Interviewer: The target is an acyl-CoA thioester hydrolase from Nannocystis: MARTPRLTRSPARELRLGVKLRVIYADTDQMGVVYHGTYARYLEAARVEFMRDAGQTYADVEAAGYALPLTDLQISYLSPARYDDILSVMVGVVEIGYARLILGYHVLVAPGDRKGLGQPLTIAFAETCHCCIARADGRPARFPGPLRAALANLAPEGDD

The starting minibinder is: DEDDEVELKASPEDAERIANKAQILLARGKPYRQKITNLPDGTQRVTLYDVTKEDLEAVLAKN

A model of the two together, with the target as the first chain:
Amino acid sequence: MARTPRLTRSPARELRLGVKLRVIYADTDQMGVVYHGTYARYLEAARVEFMRDAGQTYADVEAAGYALPLTDLQISYLSPARYDDILSVMVGVVEIGYARLILGYHVLVAPGDRKGLGQPLTIAFAETCHCCIARADGRPARFPGPLRAALANLAPEGDD
Amino acid sequence: DEDDEVELKASPEDAERIANKAQILLARGKPYRQKITNLPDGTQRVTLYDVTKEDLEAVLAKN
């Protein structure tokens, strides 16, 4: 049983851009560094767009009688993001189970998205774990067919 | 090979305080990892990795 995976590299084999966003002062602490709690919102913004691009918004899932609450969040903070950086939040599927979804994230600053940055800078790697539940009783439920199909189309081809 | 690990089942305020200290270490060039599990009773389990207890105690004592 893996207890503590190290996220020192991309958590998914194929990542897509979920969102680009500029760090504003509201995101930062007194040291001008993005506050650790802010990353959860960045990850959410990215996965919302990731799901939308797959054709299944969170609103669609809820209208079908289900929800995908977050059960776990893991973040490896490698370098601080700073005010005025432009962050690229990349998202990919790590695992699709019966009722469990694991998404992986790579948060980075591309060259030109921070003044003086000549090479990409990894800010963080992350994973979120979600459990599909039926909204009527809050119990785990199998992904509805349209959602599972959409997620499967986003998963890397050729994974065993 | 053995990670230094701090596991908390704590109020949101206490978990936030610890994470704020770990962020100070990041700003000083020390990467770290954090895992948060949302528990059924509405609390969170927070685990920190790659941060020694000595580092956290030194940061905490300065407050």

Designer: All structures and binding effects here are computed predictions, with no experimental test behind them.

Interviewer: The first replacement is p.Tyr32Phe, in the binder's second strand. The tyrosine packs against target Tyr77 and shares a backbone hydrogen bond with it. What happens?

Designer: The calculation has no preference, so the parent sequence stays. Phenylalanine keeps both interactions, suggesting the hydroxyl adds little.

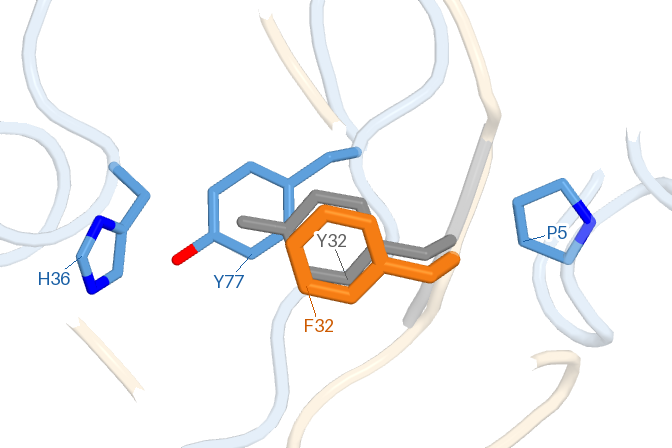
Replacement p.Tyr32Phe, old side chain gray and new orange, with target Pro5, His36 and Tyr77 in blue. Throughout, dashed lines are the polar contacts of just the one model drawn; the text counts only contacts that most of the models share.

Interviewer: What about p.Leu26Ile with p.Arg33Ile? The first-helix leucine rests against target Tyr77, Ser79 and Pro80. The strand arginine touches target Thr4 and Ser76, hydrogen-bonds to Pro5's backbone and lies near positively charged Arg6.

Designer: This variant is disfavored. It yields no reliable bound arrangement, so contacts cannot show which replacement is responsible.

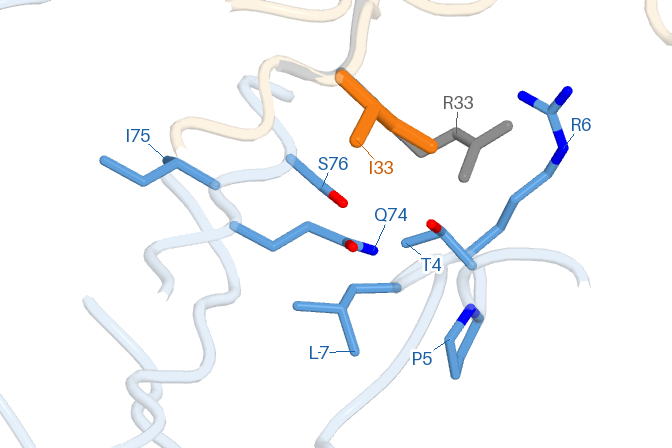
Replacement p.Arg33Ile beside target Thr4, Pro5, Arg6 and Ser76.

Interviewer: Next come p.Gln23Met and p.Gln34Ile. The helix glutamine touches target Tyr35 and hydrogen-bonds to Val34 and His36. The strand glutamine hydrogen-bonds to target Tyr77 and pairs backbones with Ile75.

Designer: The calculation strongly favors this variant, which becomes the parent sequence. Binder Met23 nestles against target His36, Tyr39 and Tyr77, while binder Ile34 keeps the backbone pairing and also meets that Tyr77. Binder Asn20 gains contacts with target Tyr35 and His36, and binder Arg33 a hydrogen bond to target Gln74. Nonpolar side chains probably suit this aromatic patch better than amides, though neither replacement can be credited alone.

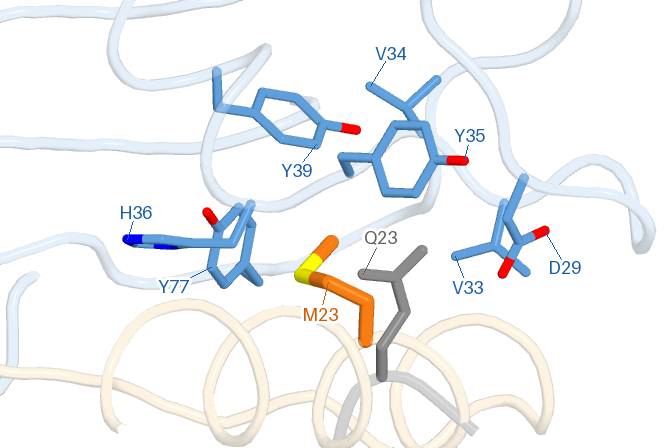
Replacement p.Gln23Met among target Tyr35, His36, Tyr39 and Tyr77.

Interviewer: And p.Glu2Ala, where the loop glutamate only grazes target Arg3?

Designer: It is neutral and is not kept. Alanine makes no lasting contact, and there was probably little to lose.

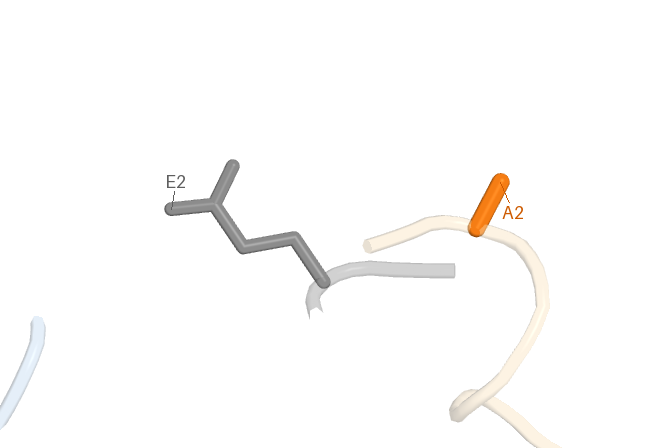
Replacement p.Glu2Ala, with the old binder overlaid on the new pose and no target residue nearby.

Interviewer: How about p.Met23Ile with p.Arg28Gln, both in the helix? The methionine sits against target His36, Tyr39 and Tyr77; the arginine has no regular target partner.

Designer: The result is a tie, and the parent sequence stands. Isoleucine trades target Tyr39 for Val33, which binder Ala27 also reaches, and the glutamine stays unengaged. Another sizeable nonpolar residue seems acceptable at binder position 23.

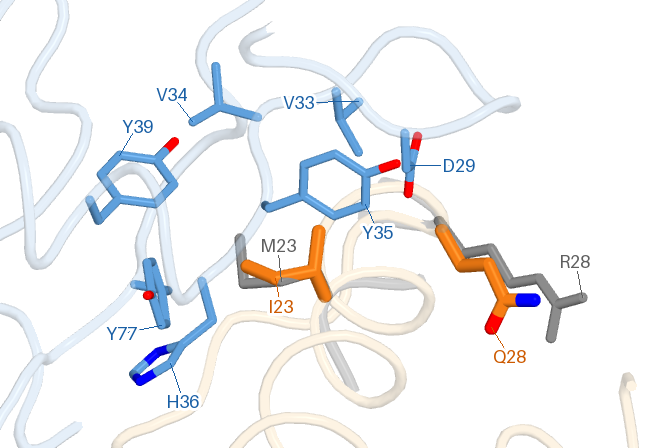
Replacements p.Met23Ile and p.Arg28Gln with target Val33, His36, Tyr39 and Tyr77.

Interviewer: Now p.Ile34Val alone, trimming the strand residue that pairs with target Ile75 and leans on Tyr77?

Designer: It is strongly disfavored by the calculation. Valine keeps the backbone bond but loses the tyrosine contact in this model. Its shorter reach may make packing less dependable.

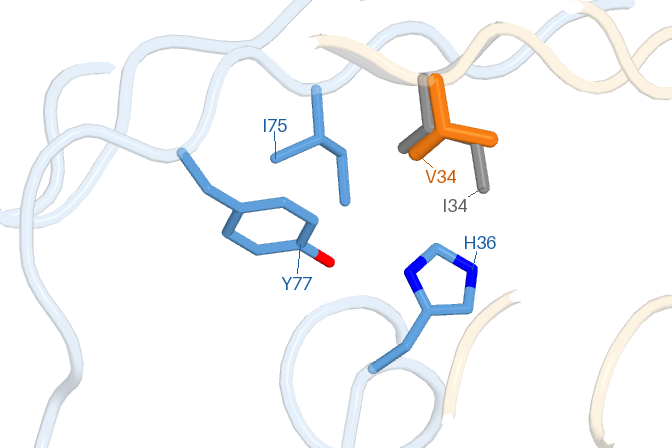
Replacement p.Ile34Val near target His36, Ile75 and Tyr77.

Interviewer: Suppose p.Met23Thr accompanies p.Ile34Val, changing two residues that touch target Tyr77?

Designer: That is also strongly disfavored. Threonine touches only target Tyr35, and valine retains just its backbone bond. Both smaller side chains plausibly leave the aromatic patch poorly covered.

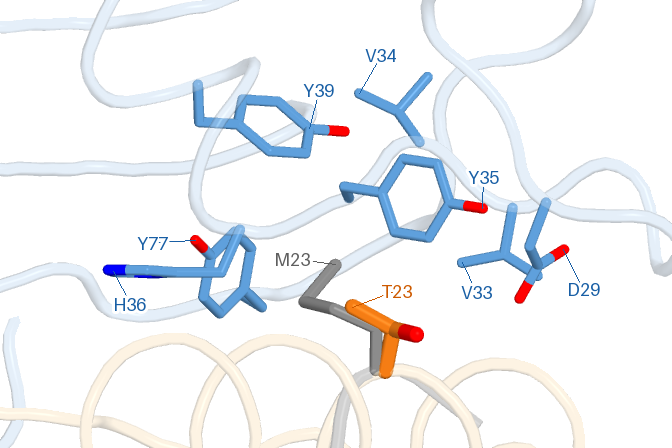
Replacement p.Met23Thr with target Tyr35, His36, Tyr39 and Tyr77.

Interviewer: What of p.Ala19Ser and p.Asn20Ser in the helix? The alanine touches target His36; the asparagine lies against target Tyr35 and hydrogen-bonds to the backbone of His36 and Gly37.

Designer: The calculation disfavors them. Binder Ser19 keeps its contact, but Ser20 merely brushes the asparagine's partners. Serine may be too short for those hydrogen bonds, and a new salt bridge from binder Asp1 to target Arg3 apparently cannot compensate.

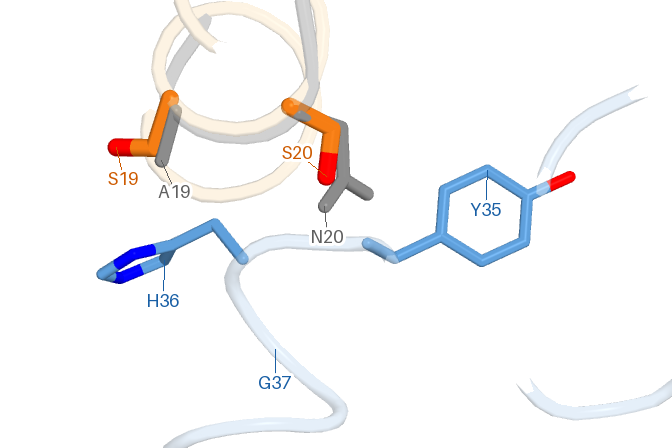
Replacements p.Asn20Ser and p.Ala19Ser beside target Tyr35, His36 and Gly37.

Interviewer: Then p.Glu16Leu with p.Ile34Val? The helix glutamate hydrogen-bonds to target Gly37's backbone, and the isoleucine contacts target Ile75 and Tyr77.

Designer: This variant comes out level and is not adopted. Leucine skims target His36 and Gly37, and valine again holds only its backbone bond. The contacts don't explain why valine's earlier penalty disappears.

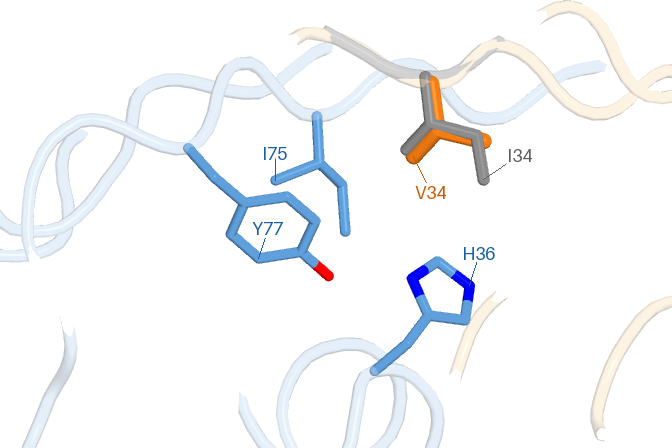
Replacement p.Ile34Val with target His36, Ile75 and Tyr77.

Interviewer: Consider p.Arg33Asn with p.Asp50Lys. The arginine hydrogen-bonds to target Pro5 and Gln74 and touches Ser76; the loop aspartate forms a salt bridge with target Arg6.

Designer: The pair is neither favored nor disfavored, so nothing is carried forward. Asparagine hydrogen-bonds to target Ser76, while lysine puts a like charge beside target Arg6. A gain and a loss may cancel.

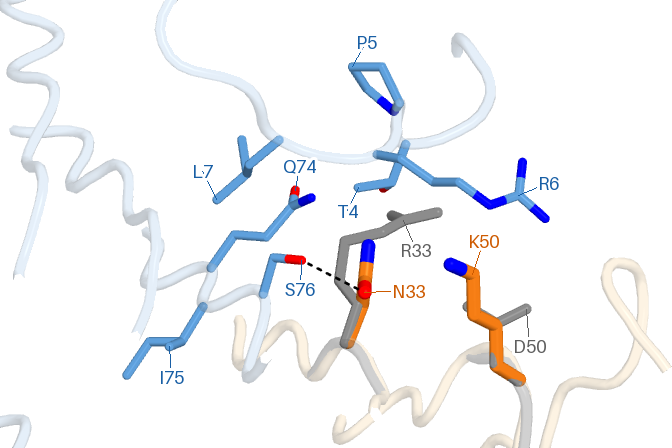
Replacements p.Arg33Asn and p.Asp50Lys near target Pro5, Arg6, Gln74 and Ser76.

Interviewer: And p.Glu2Asp with p.Ile34Val, at the glancing contact with target Arg3 and the packing against target Tyr77?

Designer: This combination is disfavored. Aspartate finds no stable partner. Valine keeps its backbone bond and this time does reach the tyrosine, so losing that contact cannot be its whole problem.

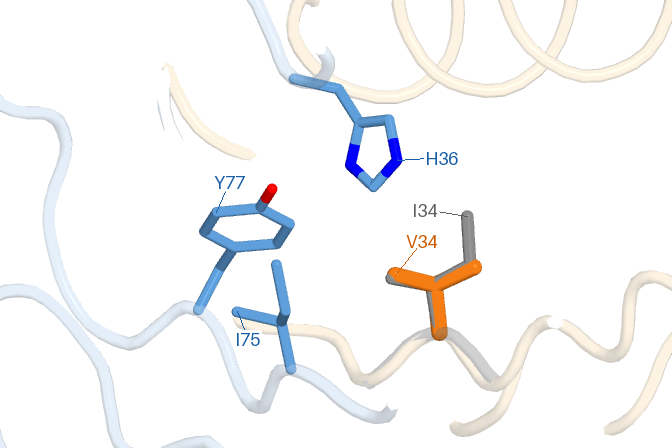
Replacement p.Ile34Val alongside target His36, Ile75 and Tyr77.

Interviewer: What does p.Arg33Thr do alone, given the arginine's contacts with target Pro5, Gln74 and Ser76?

Designer: It is favored by the calculation and joins the parent sequence. Threonine gives up the hydrogen bonds to target Pro5 and Gln74, still packs against Gln74 and Ser76, and hydrogen-bonds to Ser76. A short, polar, strand-favoring residue probably fits these neighbors well.

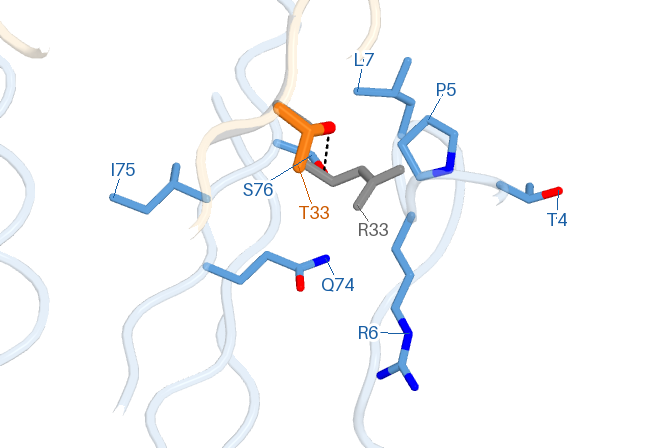
Replacement p.Arg33Thr beside target Pro5, Gln74 and Ser76.

Interviewer: Take p.Asn20Thr with p.Tyr32Lys. The asparagine engages target Tyr35, His36 and Gly37, and the tyrosine lies against target Tyr77.

Designer: The calculation strongly disfavors this variant. Threonine keeps only the contact with target Tyr35, and lysine only its backbone pairing. Binder Leu26 also loses target Leu78, Ser79 and Pro80. Lost hydrogen bonds and lost packing may both contribute.

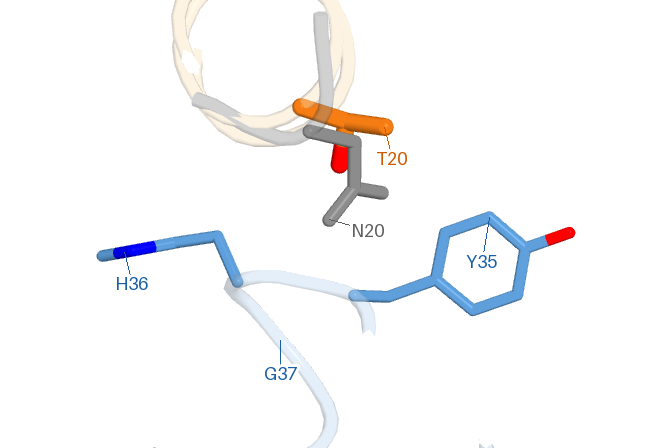
Replacement p.Asn20Thr near target Tyr35, His36 and Gly37.

Interviewer: How do p.Ile34Met and p.Asn38His fare? The isoleucine packs against target Tyr77; the asparagine, farther along the strand, hydrogen-bonds to the backbones of target Leu70 and Thr71.

Designer: They are disfavored. Strand pairing survives, but methionine shifts to target His36, and histidine touches target Leu70 without the hydrogen bond. Binder Asn20 also loses its bond to target Gly37. Any of these changes could matter.

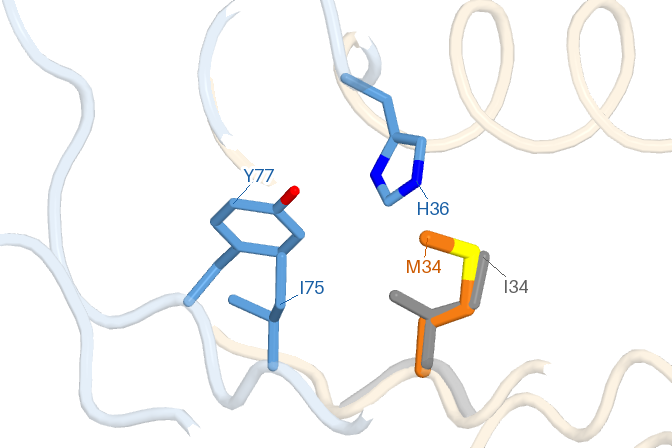
Replacement p.Ile34Met with target His36, Ile75 and Tyr77.

Interviewer: What about p.Asp1Arg and p.Asp50Arg, reversing two loop charges that currently lack persistent target contacts?

Designer: The calculation is indifferent, and the parent sequence is retained. Only binder Arg50 gains a contact, with target Leu7, suggesting these positions are peripheral.

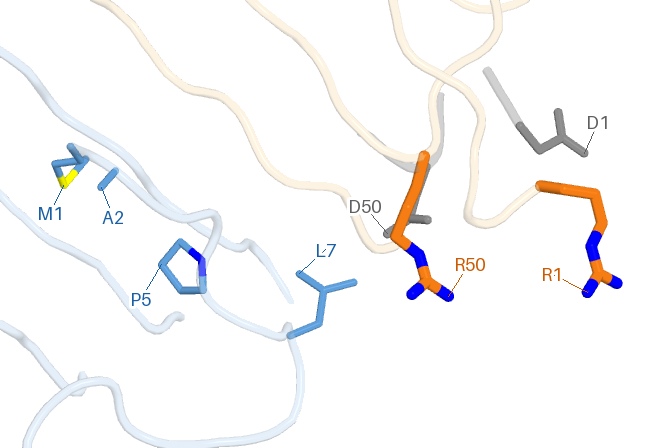
Replacements p.Asp50Arg and p.Asp1Arg with target Met1, Ala2, Pro5 and Leu7.

Interviewer: And p.Thr33Leu with p.Ile36Met? The threonine touches target Gln74 and hydrogen-bonds to Ser76; the isoleucine pairs backbones with target Leu73.

Designer: Together they are disfavored. Leucine lies across target Gln74, Ile75 and Ser76, while methionine keeps the pairing and reaches target His36. The added packing may not repay the lost hydrogen bond, though the two effects are not separated.

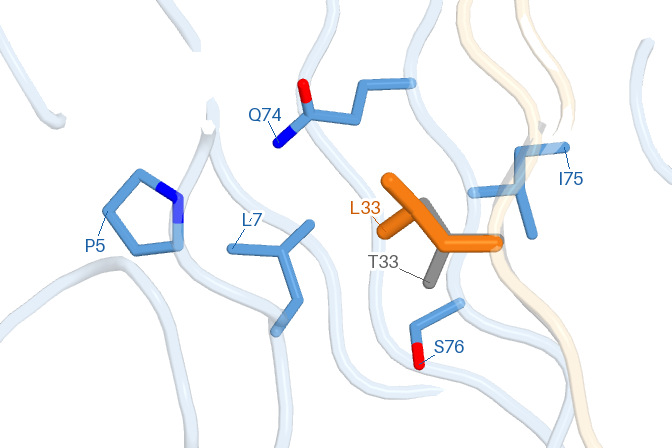
Replacement p.Thr33Leu beside target Gln74, Ile75 and Ser76.

Interviewer: What happens with p.Met23Tyr and p.Ile34Tyr, where the old residues together cover target His36, Tyr39 and Tyr77?

Designer: This variant is strongly disfavored. Binder Tyr23 instead meets target Val33 and hydrogen-bonds to Asp29. Binder Tyr34 keeps its backbone pairing but moves onto target His36, and binder Asn20 loses its contacts. The two rings are probably too bulky together.

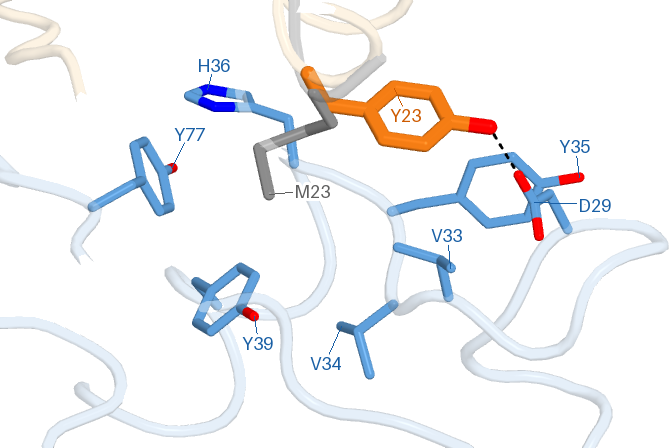
Replacement p.Met23Tyr among target Asp29, Val33, His36, Tyr39 and Tyr77.

Interviewer: Which design is best overall?

Designer: The one carrying p.Gln23Met, p.Arg33Thr and p.Gln34Ile, which has a confidently modeled interface and is strongly favored over the start: DEDDEVELKASPEDAERIANKAMILLARGKPYTIKITNLPDGTQRVTLYDVTKEDLEAVLAKN

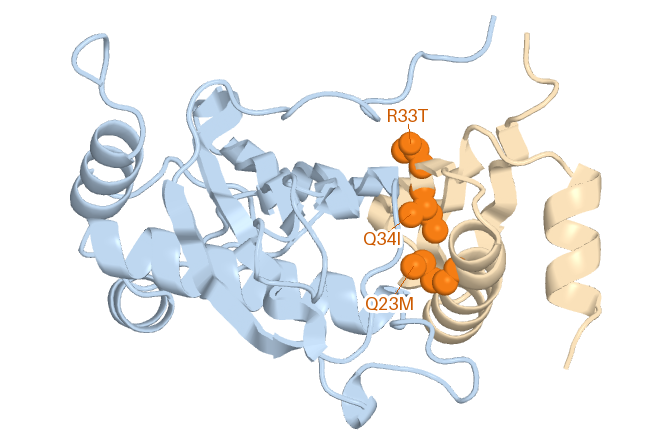
The final complex, target pale blue and binder pale orange, with side chains that differ from the start as orange spheres.

Interviewer: So what does this target want from a binder?

Designer: The predictions favor a strand whose positions 32, 34, 36 and 38 pair backbones with target Tyr77, Ile75, Leu73 and Thr71. They also favor nonpolar cover around target His36, Tyr39 and Tyr77, supplied by the binder's methionine or isoleucine at 23, isoleucine at 34, leucine at 26 and an aromatic ring at 32.

Polar side chains are favored beside that patch: binder Asn20 reaches the backbone of target His36 and Gly37, binder Thr33 bonds to target Ser76, and binder Asn38 to target Leu70's backbone. The evidence for binder positions 20, 23, 26 and 38 comes only from paired replacements.

The predictions argue against shrinking binder positions 23 and 34 together or giving both tyrosines, and usually against valine at 34. Variants with serine or threonine at 20, lysine at 32, or a purely nonpolar residue at 33 are also disfavored, each alongside a second replacement. Charge changes in the binder's loops appear to offer little.